Substitutions in a nanobody designed against RelE

The target is the bacterial addiction module toxin RelE.

Target sequence: MSRVREIVRSTQFKRDFKKISASGRYSVSDFLEVVNLLAHDIPLPQKNRDHALTGEWKGFRECHIKPDWLLIYEKPQGQLILVLARTGSHSELF

Starting nanobody, numbered sequentially along its chain: QVQLQESGGGLVQPGSSLRLSCAASGFTFSKYSMHWVRQAPGKGPEWVSIIESSGDSTNYATSVKGRFSISRDNPSKTLYLQMNSLRPEDSAVYYCARFTLYLGDGYDRFKSKYYRGQGTQVTVSS

Predicted complex (target, then binder):
Amino acid sequence: MSRVREIVRSTQFKRDFKKISASGRYSVSDFLEVVNLLAHDIPLPQKNRDHALTGEWKGFRECHIKPDWLLIYEKPQGQLILVLARTGSHSELF
Amino acid sequence: QVQLQESGGGLVQPGSSLRLSCAASGFTFSKYSMHWVRQAPGKGPEWVSIIESSGDSTNYATSVKGRFSISRDNPSKTLYLQMNSLRPEDSAVYYCARFTLYLGDGYDRFKSKYYRGQGTQVTVSS
């Protein structure tokens, strides 16, 4: 039995991702590798600095695909889904 | 056509060690993170360990951390799992695996592929 979360992208995430993809600075494969682990509930390596967010982002988590390439995501309680909320540099997102 | 073939399983006593091997072909082995997954009878698959494509980063399930060590040799396209201090609860079929996530046409949809071999049986019993 495969236990993989359905990946759902927010509207803002789609815009964020188009911007990063068009820039050519980062590898889409690096992003896909991290999302793949998240969707399978495999622990991220320490280098991705996965942690919970607070404040207005309470309930969301943040990890680093690269040092200045962030992914904000959520795994809603009681659902087998992975919500991709935002992606981009620290200055773009915060 | 991705091909993965595990070997090195067997019947051993608690406290023993085993080294599993996985021969990979049909893809550029050095570009992909590789995993070990195990499945005991009547249970769902359990993720065991990951090693990144370069071999520089590894991680383990809490149930095996400190006892198991994943490694790879990219020139020979081989993945390994060193299993020490084996316990009866480690008994399972062990699979090497490649989890691959792709973007579909137009970057609209994620597509997932899971590749594994036939598995190798590890039985830990007194």
């Amino acid at each position: 039995m495969s236990r993989v979360r359905e990946i759902v992208r927010s509207t803002q995430f789609k815009r964020d991702f188009k911007k990063i993809s068009a820039s050519g600075r980062y590898s889409v494969s690096d992003f896909l590798e991290v999302v793949n682990l998240l969707a399978h509930d495999i622990p991220l390596p320490q280098k991705n600095r996965d942690h919970a967010l607070t404040g207005e982002w309470k309930g969301f988590r943040e990890c680093h695909i690269k040092p200045d390439w962030l992914l904000i995501y959520e795994k809603p309680q009681g659902q087998l889904i992975l919500v991709l909320a935002r992606t981009g540099s620290h200055s773009e997102l915060f | 056509q991705v091909q993965l073939q595990e070997s090195g399983g067997g019947l051993v006593q608690p406290g023993s060690s085993l080294r599993l091997s996985c021969a990979a072909s049909g893809f550029t082995f050095s570009k992909y993170s590789m995993h070990w997954v195990r499945q005991a009878p009547g249970k769902g698959p359990e993720w065991v360990s990951i090693i990144e494509s370069s071999g520089d980063s590894t991680n383990y399930a809490t149930s095996v951390k400190g006892r198991f060590s994943i490694s790879r040799d990219n020139p020979s396209k081989t993945l390994y799992l060193q299993m020490n201090s084996l316990r009866p609860e480690d008994s399972a079929v062990y699979y090497c695996a490649r989890f691959t996530l792709y973007l579909g046409d137009g970057y609209d949809r994620f597509k997932s592929k899971y590749y594994r071999g036939q598995g190798t049986q590890v039985t830990v019993s007194s």

All structures and binding changes here are predictions from a computational model, not measurements.

What does threonine in place of Phe99 do? This CDR3 phenylalanine rests against target His40 and Ile42 and forms a backbone hydrogen bond with Asn36.

Result: Predicted binding is reduced, and the starting design remains the running best. Threonine keeps the backbone bond and His40 contact and adds a hydrogen bond to target Asn36, but loses Ile42. The lost hydrophobic packing probably outweighs the new bond.

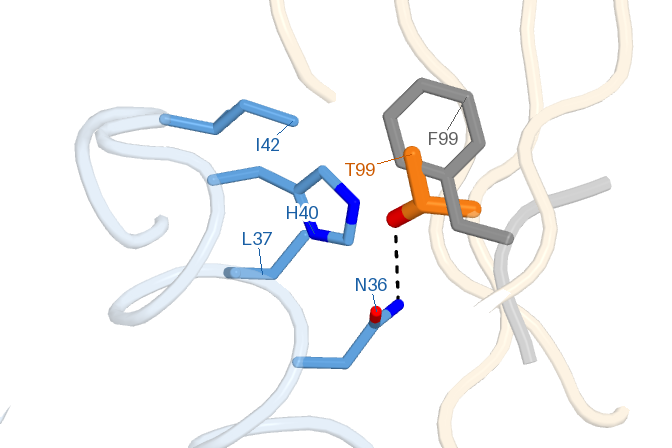
Threonine (orange) in place of Phe99 (gray), with target Asn36, His40 and Ile42 in blue. Each close-up shows one of several predicted models, with close polar atoms joined by dashes; a bond that most other predictions lack is treated as absent in the text.

How does aspartate in place of Tyr114 fare? This CDR3 tyrosine has no stable contact with RelE.

Result: The substitution is predicted to improve binding and joins the running best. Asp114 lies against target Met1 and hydrogen-bonds to His40, a likely source of the gain. Meanwhile, target Glu33 loses both a hydrogen bond with binder Ser33 and a close, like-charge approach to binder Glu52.

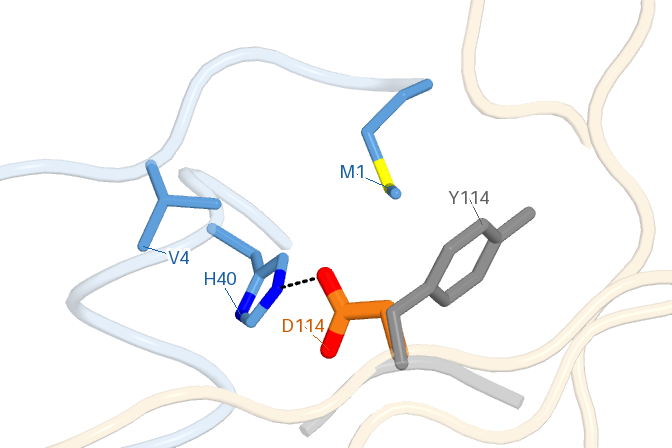
Aspartate in place of Tyr114, with target Met1, Val4 and His40.

What follows from glutamine in place of Leu103, a CDR3 residue that now grazes target Val28 and Leu32?

Result: Predicted binding is essentially unchanged, so leucine stays. Glutamine brushes the same residues and target Phe17. Such light contact may explain why a polar side chain is tolerated.

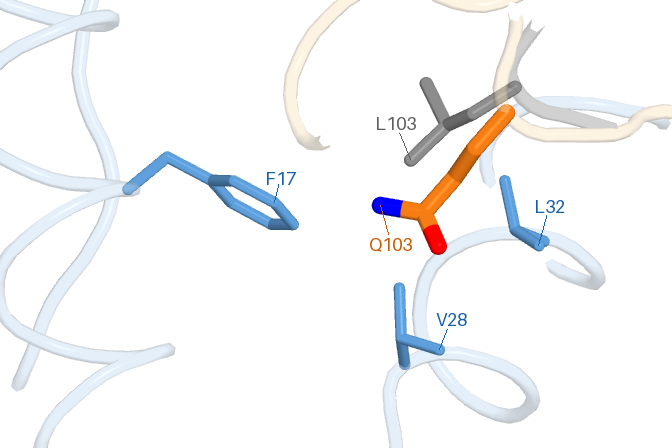
Glutamine in place of Leu103, with target Phe17, Val28 and Leu32.

Glu52, in CDR2, forms a salt bridge with target Lys47. What happens with glutamine in its place?

Result: Modelled binding holds about level, and glutamate stays. The neutral amide only skims Lys47, while binder Arg116 gains contact with target Met1. Either the salt bridge contributes little or the new contact offsets its loss.

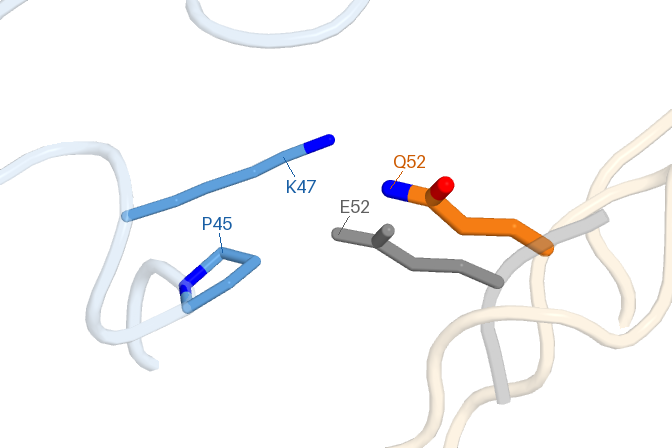
Glutamine in place of Glu52, with target Pro45 and Lys47.

What about isoleucine in place of Leu103 together with tyrosine in place of Asp114? The leucine grazes target Val28 and Leu32, while the aspartate contacts Met1 and hydrogen-bonds to His40.

Result: The pair is predicted to impair binding sharply and is dropped. Ile103 packs against target Leu32, but Tyr114 lacks the His40 bond and hardly reaches Met1. That loss probably matters, though the two effects cannot be separated here.

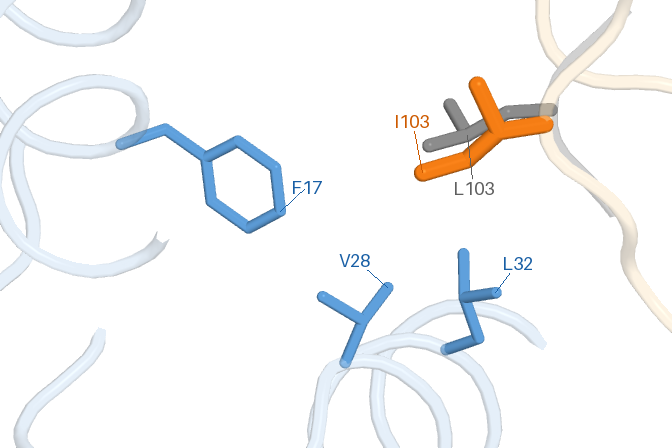
Isoleucine in place of Leu103, with target Phe17, Val28 and Leu32.

How does leucine in place of Asn59 fare? This CDR2 asparagine lightly touches target Pro43 and Leu44.

Result: Predicted binding is reduced, so asparagine stays. Leucine settles against Pro43 and Pro45 in a target loop, and this added packing does not explain the decline.

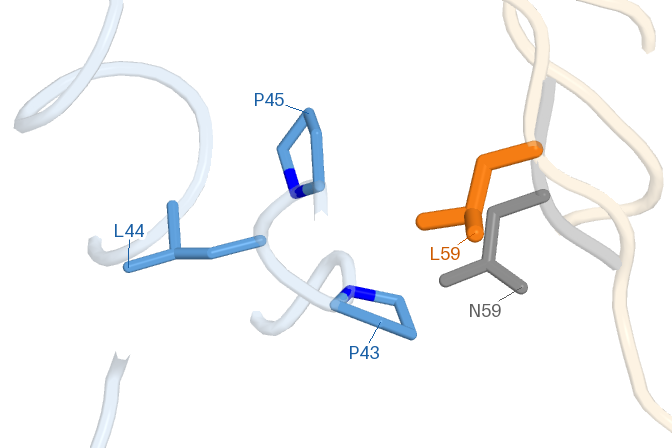
Leucine in place of Asn59, with target Pro43, Leu44 and Pro45.

What comes of methionine in place of Leu103 plus glutamine in place of Phe110? The leucine skims target Val28 and Leu32, and the CDR3 phenylalanine nestles among target Ile7, Arg9, Phe31, Leu32 and Leu84.

Result: Together they are predicted to impair binding, and neither is kept. Met103 contacts target Ile7 and Leu32. Gln110 lies against target Glu6 and Ile7 and hydrogen-bonds to the backbone of Arg5 and Ile7. Neighbouring contacts shift too, with binder Leu101 losing target Leu32. The new polar bonds seem a poor trade for a ring spanning strand and helix residues.

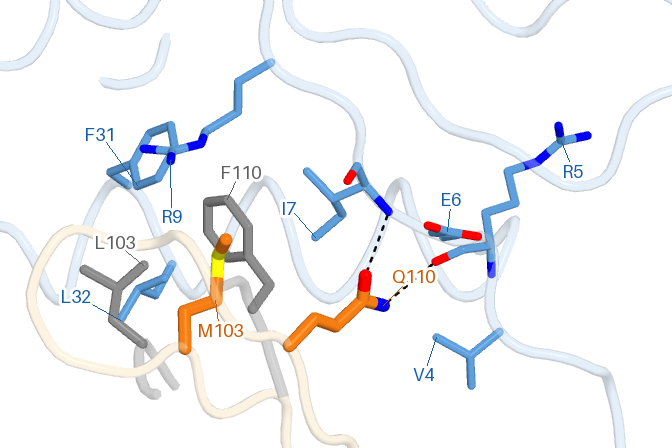
Glutamine in place of Phe110 and methionine in place of Leu103, with target Arg5, Ile7, Phe31 and Leu32.

What does leucine in place of Asp114 do? The aspartate sits against target Met1 and hydrogen-bonds to His40.

Result: Predicted binding is greatly reduced, and aspartate stays. The model finds no reliable bound arrangement, so there are no contacts to read. Leucine's side chain cannot hydrogen-bond, which fits a preference for a short polar partner beside His40.

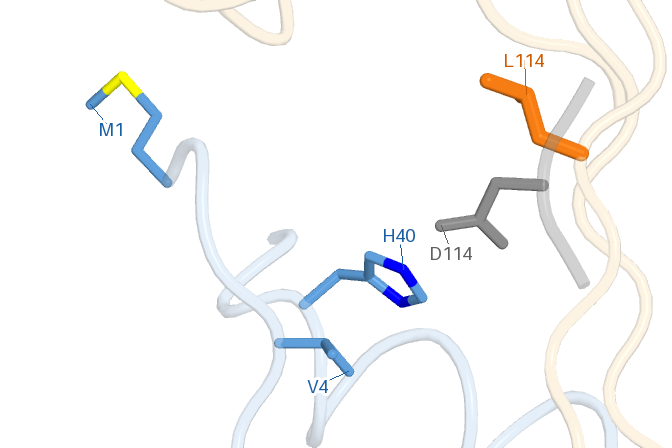
Leucine in place of Asp114, with target Met1, Val4 and His40.

What about methionine in place of Leu103 alone, where leucine brushes target Val28 and Leu32?

Result: Predicted binding is about the same, and the running best stands. Methionine packs against target Phe17 and Leu32 without evident benefit. This points to glutamine at binder position 110 as the liability in the earlier pair.

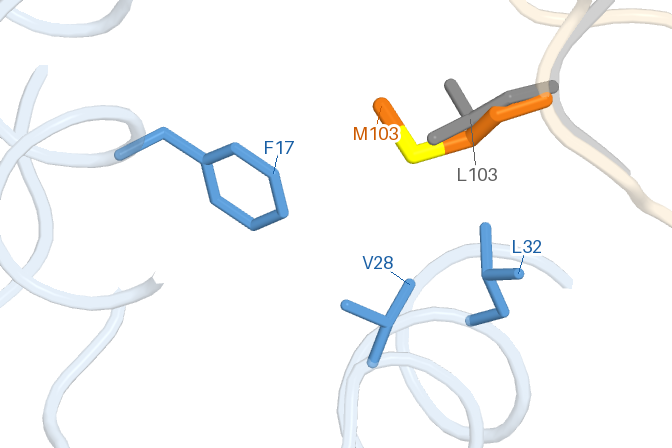
Methionine in place of Leu103, with target Phe17, Val28 and Leu32.

How does methionine in place of Phe99 fare? The ring meets target His40 and Ile42, and the backbone bonds to Asn36.

Result: It is predicted to impair binding and is set aside. Methionine keeps the Asn36 bond and His40 contact but, like threonine, loses Ile42. Hydrophobicity alone seems insufficient without phenylalanine's shape.

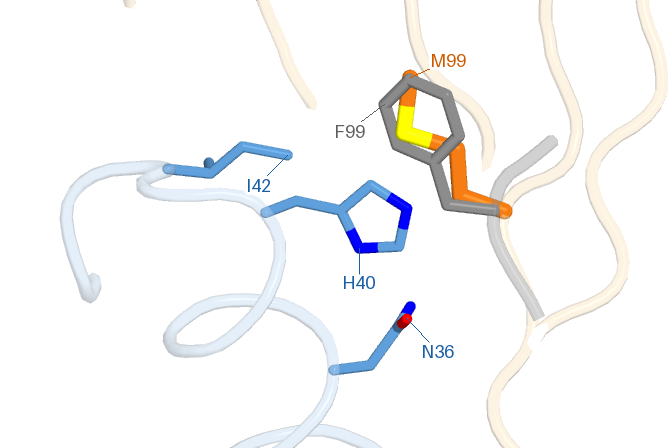
Methionine in place of Phe99, with target Asn36, His40 and Ile42.

What happens with serine in place of Gly104 and glutamate in place of Lys113? Neither original CDR3 residue makes a lasting target contact.

Result: Predicted binding is improved, and both enter the running best. The new residues also lack stable contacts, leaving the gain unexplained. A stiffer loop or more favorable overall charge is possible, but neither substitution can be credited alone.

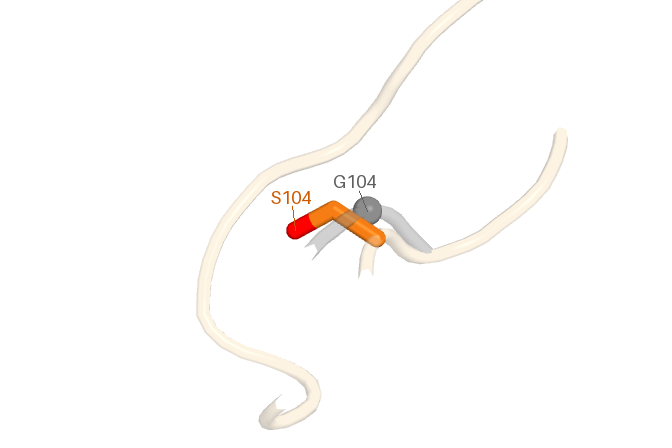
Serine in place of Gly104, with no target residue near enough to show.

What follows from glutamine in place of Tyr107, a CDR3 residue that just reaches target Arg9?

Result: Predicted binding is practically unchanged, and tyrosine stays. Glutamine makes no persistent contact, suggesting that the ring adds little.

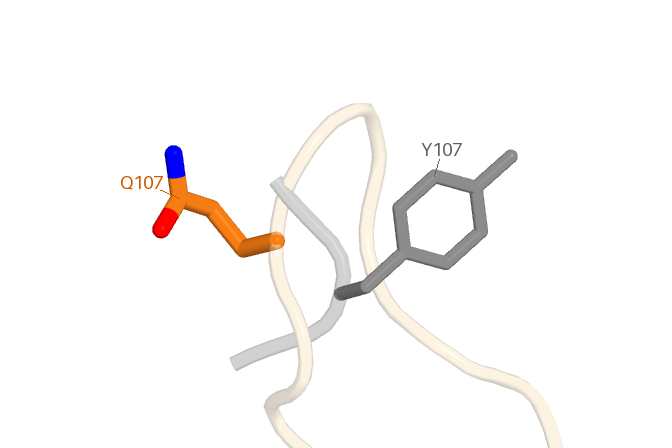
Glutamine in place of Tyr107, with no target residue near enough to show.

Asp108, in CDR3, hydrogen-bonds through its backbone to target Arg9. What does glutamate in its place do?

Result: Computed binding is much the same, so aspartate stays. The bond survives, presumably because it does not depend on side-chain length.

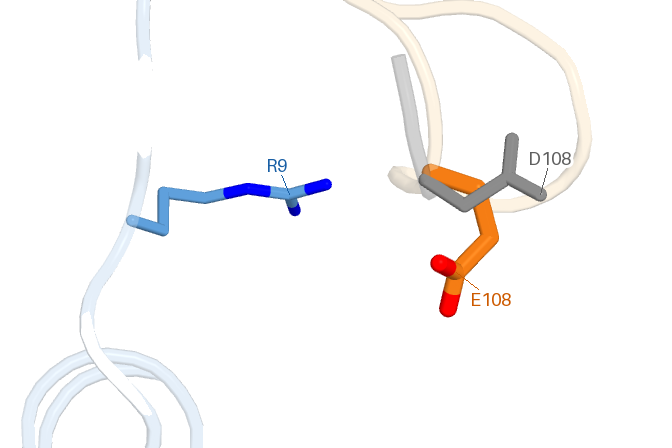
Glutamate in place of Asp108, with target Arg9.

How does arginine in place of Ser57 fare? This CDR2 serine has no stable target contact.

Result: The substitution is predicted to impair binding severely and is discarded. No dependable complex emerges, so the cause is uncertain. Arginine's bulk, or repulsion from target Lys47, might be responsible.

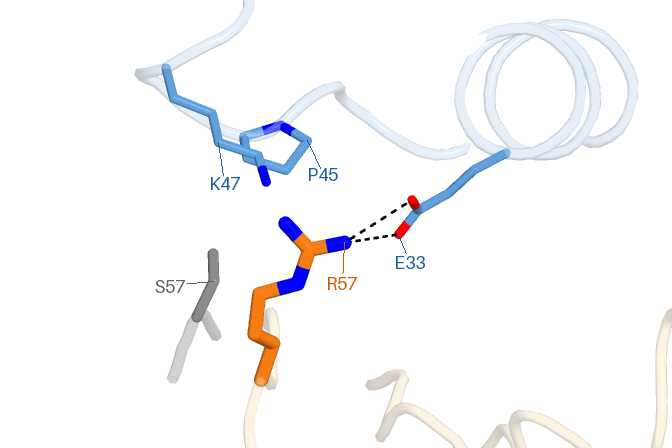
Arginine in place of Ser57, with target Glu33, Pro45 and Lys47.

What comes of phenylalanine in place of Ser112, a CDR3 residue that grazes target Val4?

Result: Predicted binding is improved, making this design the running best. The ring packs against target Val4, Ile7, Ala39 and His40, and binder Leu103 gains contact with target Phe17. Phenylalanine probably covers a largely nonpolar patch that serine is too small to fill.

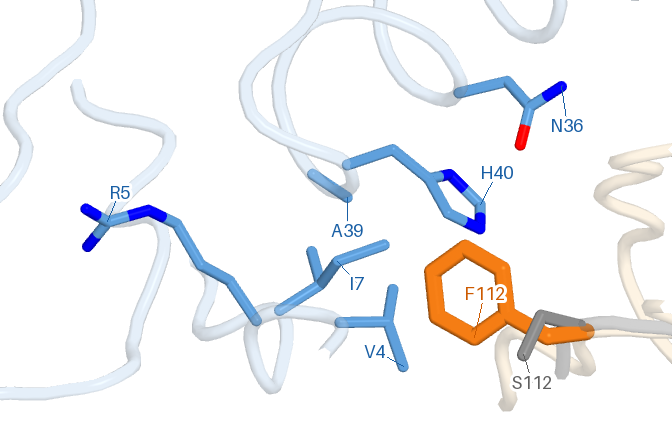
Phenylalanine in place of Ser112, with target Val4, Ile7, Ala39 and His40.

What about isoleucine in place of Phe110, whose ring sits among target Ile7, Arg9, Phe31, Leu32 and Leu84?

Result: Predicted binding is sharply reduced, so phenylalanine stays. Of those partners, isoleucine retains only Ile7. Although hydrophobic, it appears too short to span the site.

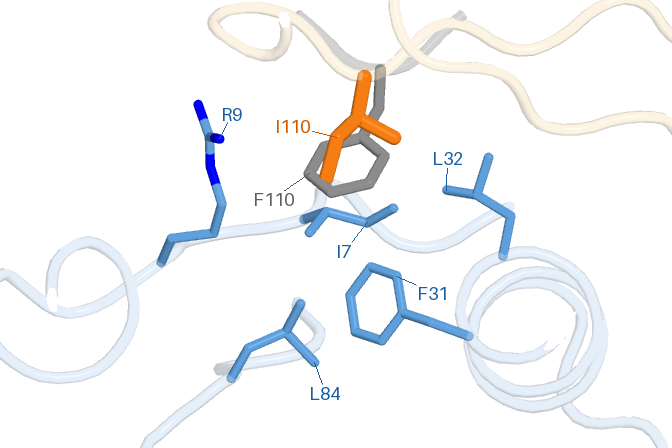
Isoleucine in place of Phe110, with target Ile7, Arg9, Phe31, Leu32 and Leu84.

What happens with histidine in place of Phe99 and serine in place of Phe112? Phe99 now contacts target Ser2, His40 and Ile42 and bonds to Asn36, while Phe112 covers target Val4, Ile7, Ala39 and His40.

Result: The pair is predicted to impair binding greatly and is dropped. His99 keeps only the Asn36 backbone bond and His40 contact, and Ser112 merely brushes Val4 and His40. Binder Leu103 and Arg116 also lose packing. Both substitutions probably contribute, in unknown shares.

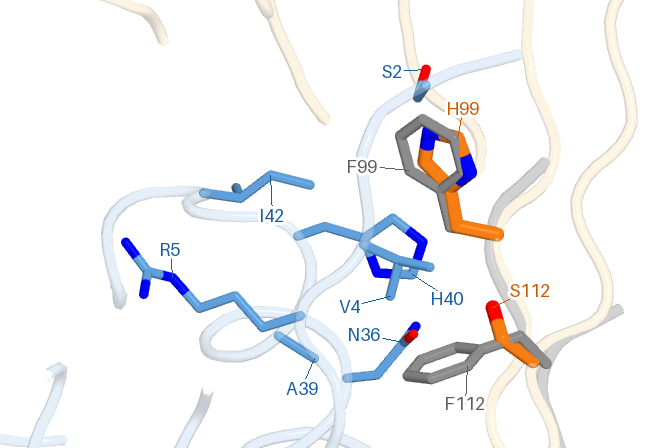
Histidine in place of Phe99 and serine in place of Phe112, with target Val4, Asn36, His40 and Ile42.

The best design overall carries Ser104, Phe112, Glu113 and Asp114. Its modelled interface is confident, and its predicted binding is greatly improved over the start.

Final sequence: QVQLQESGGGLVQPGSSLRLSCAASGFTFSKYSMHWVRQAPGKGPEWVSIIESSGDSTNYATSVKGRFSISRDNPSKTLYLQMNSLRPEDSAVYYCARFTLYLSDGYDRFKFEDYRGQGTQVTVSS

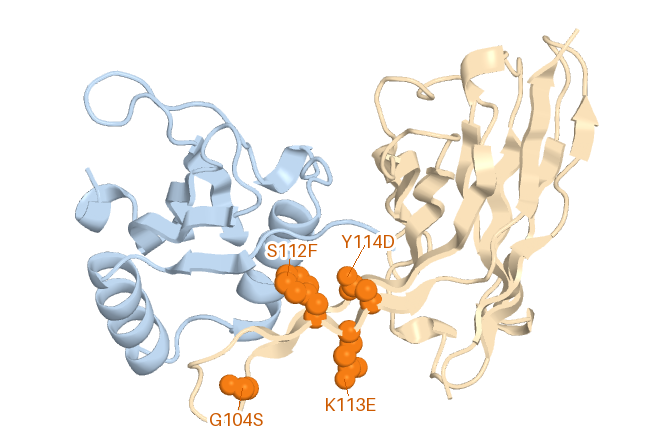
The final complex, with RelE pale blue, the nanobody pale orange and side chains that differ from the start as orange spheres.

Against RelE, the predictions favor an interface carried by hydrophobic CDR3 side chains. Phenylalanine is preferred at binder position 99 against target His40 and Ile42, at 110 among target Ile7, Phe31, Leu32 and Leu84, and at 112 over target Val4 and Ala39. Aspartate at 114 supplies a hydrogen bond to target His40. Binder Leu101 and framework Pro45, Trp47 and Arg116 add packing, though none is varied here, and Ser104 with Glu113 helps as a pair.

Binder positions 52, 103, 107 and 108 tolerate the single substitutions tried. The predictions argue against smaller or more polar replacements for the interface phenylalanines, methionine at 99, leucine or tyrosine at 114, leucine at 59 and arginine at 57.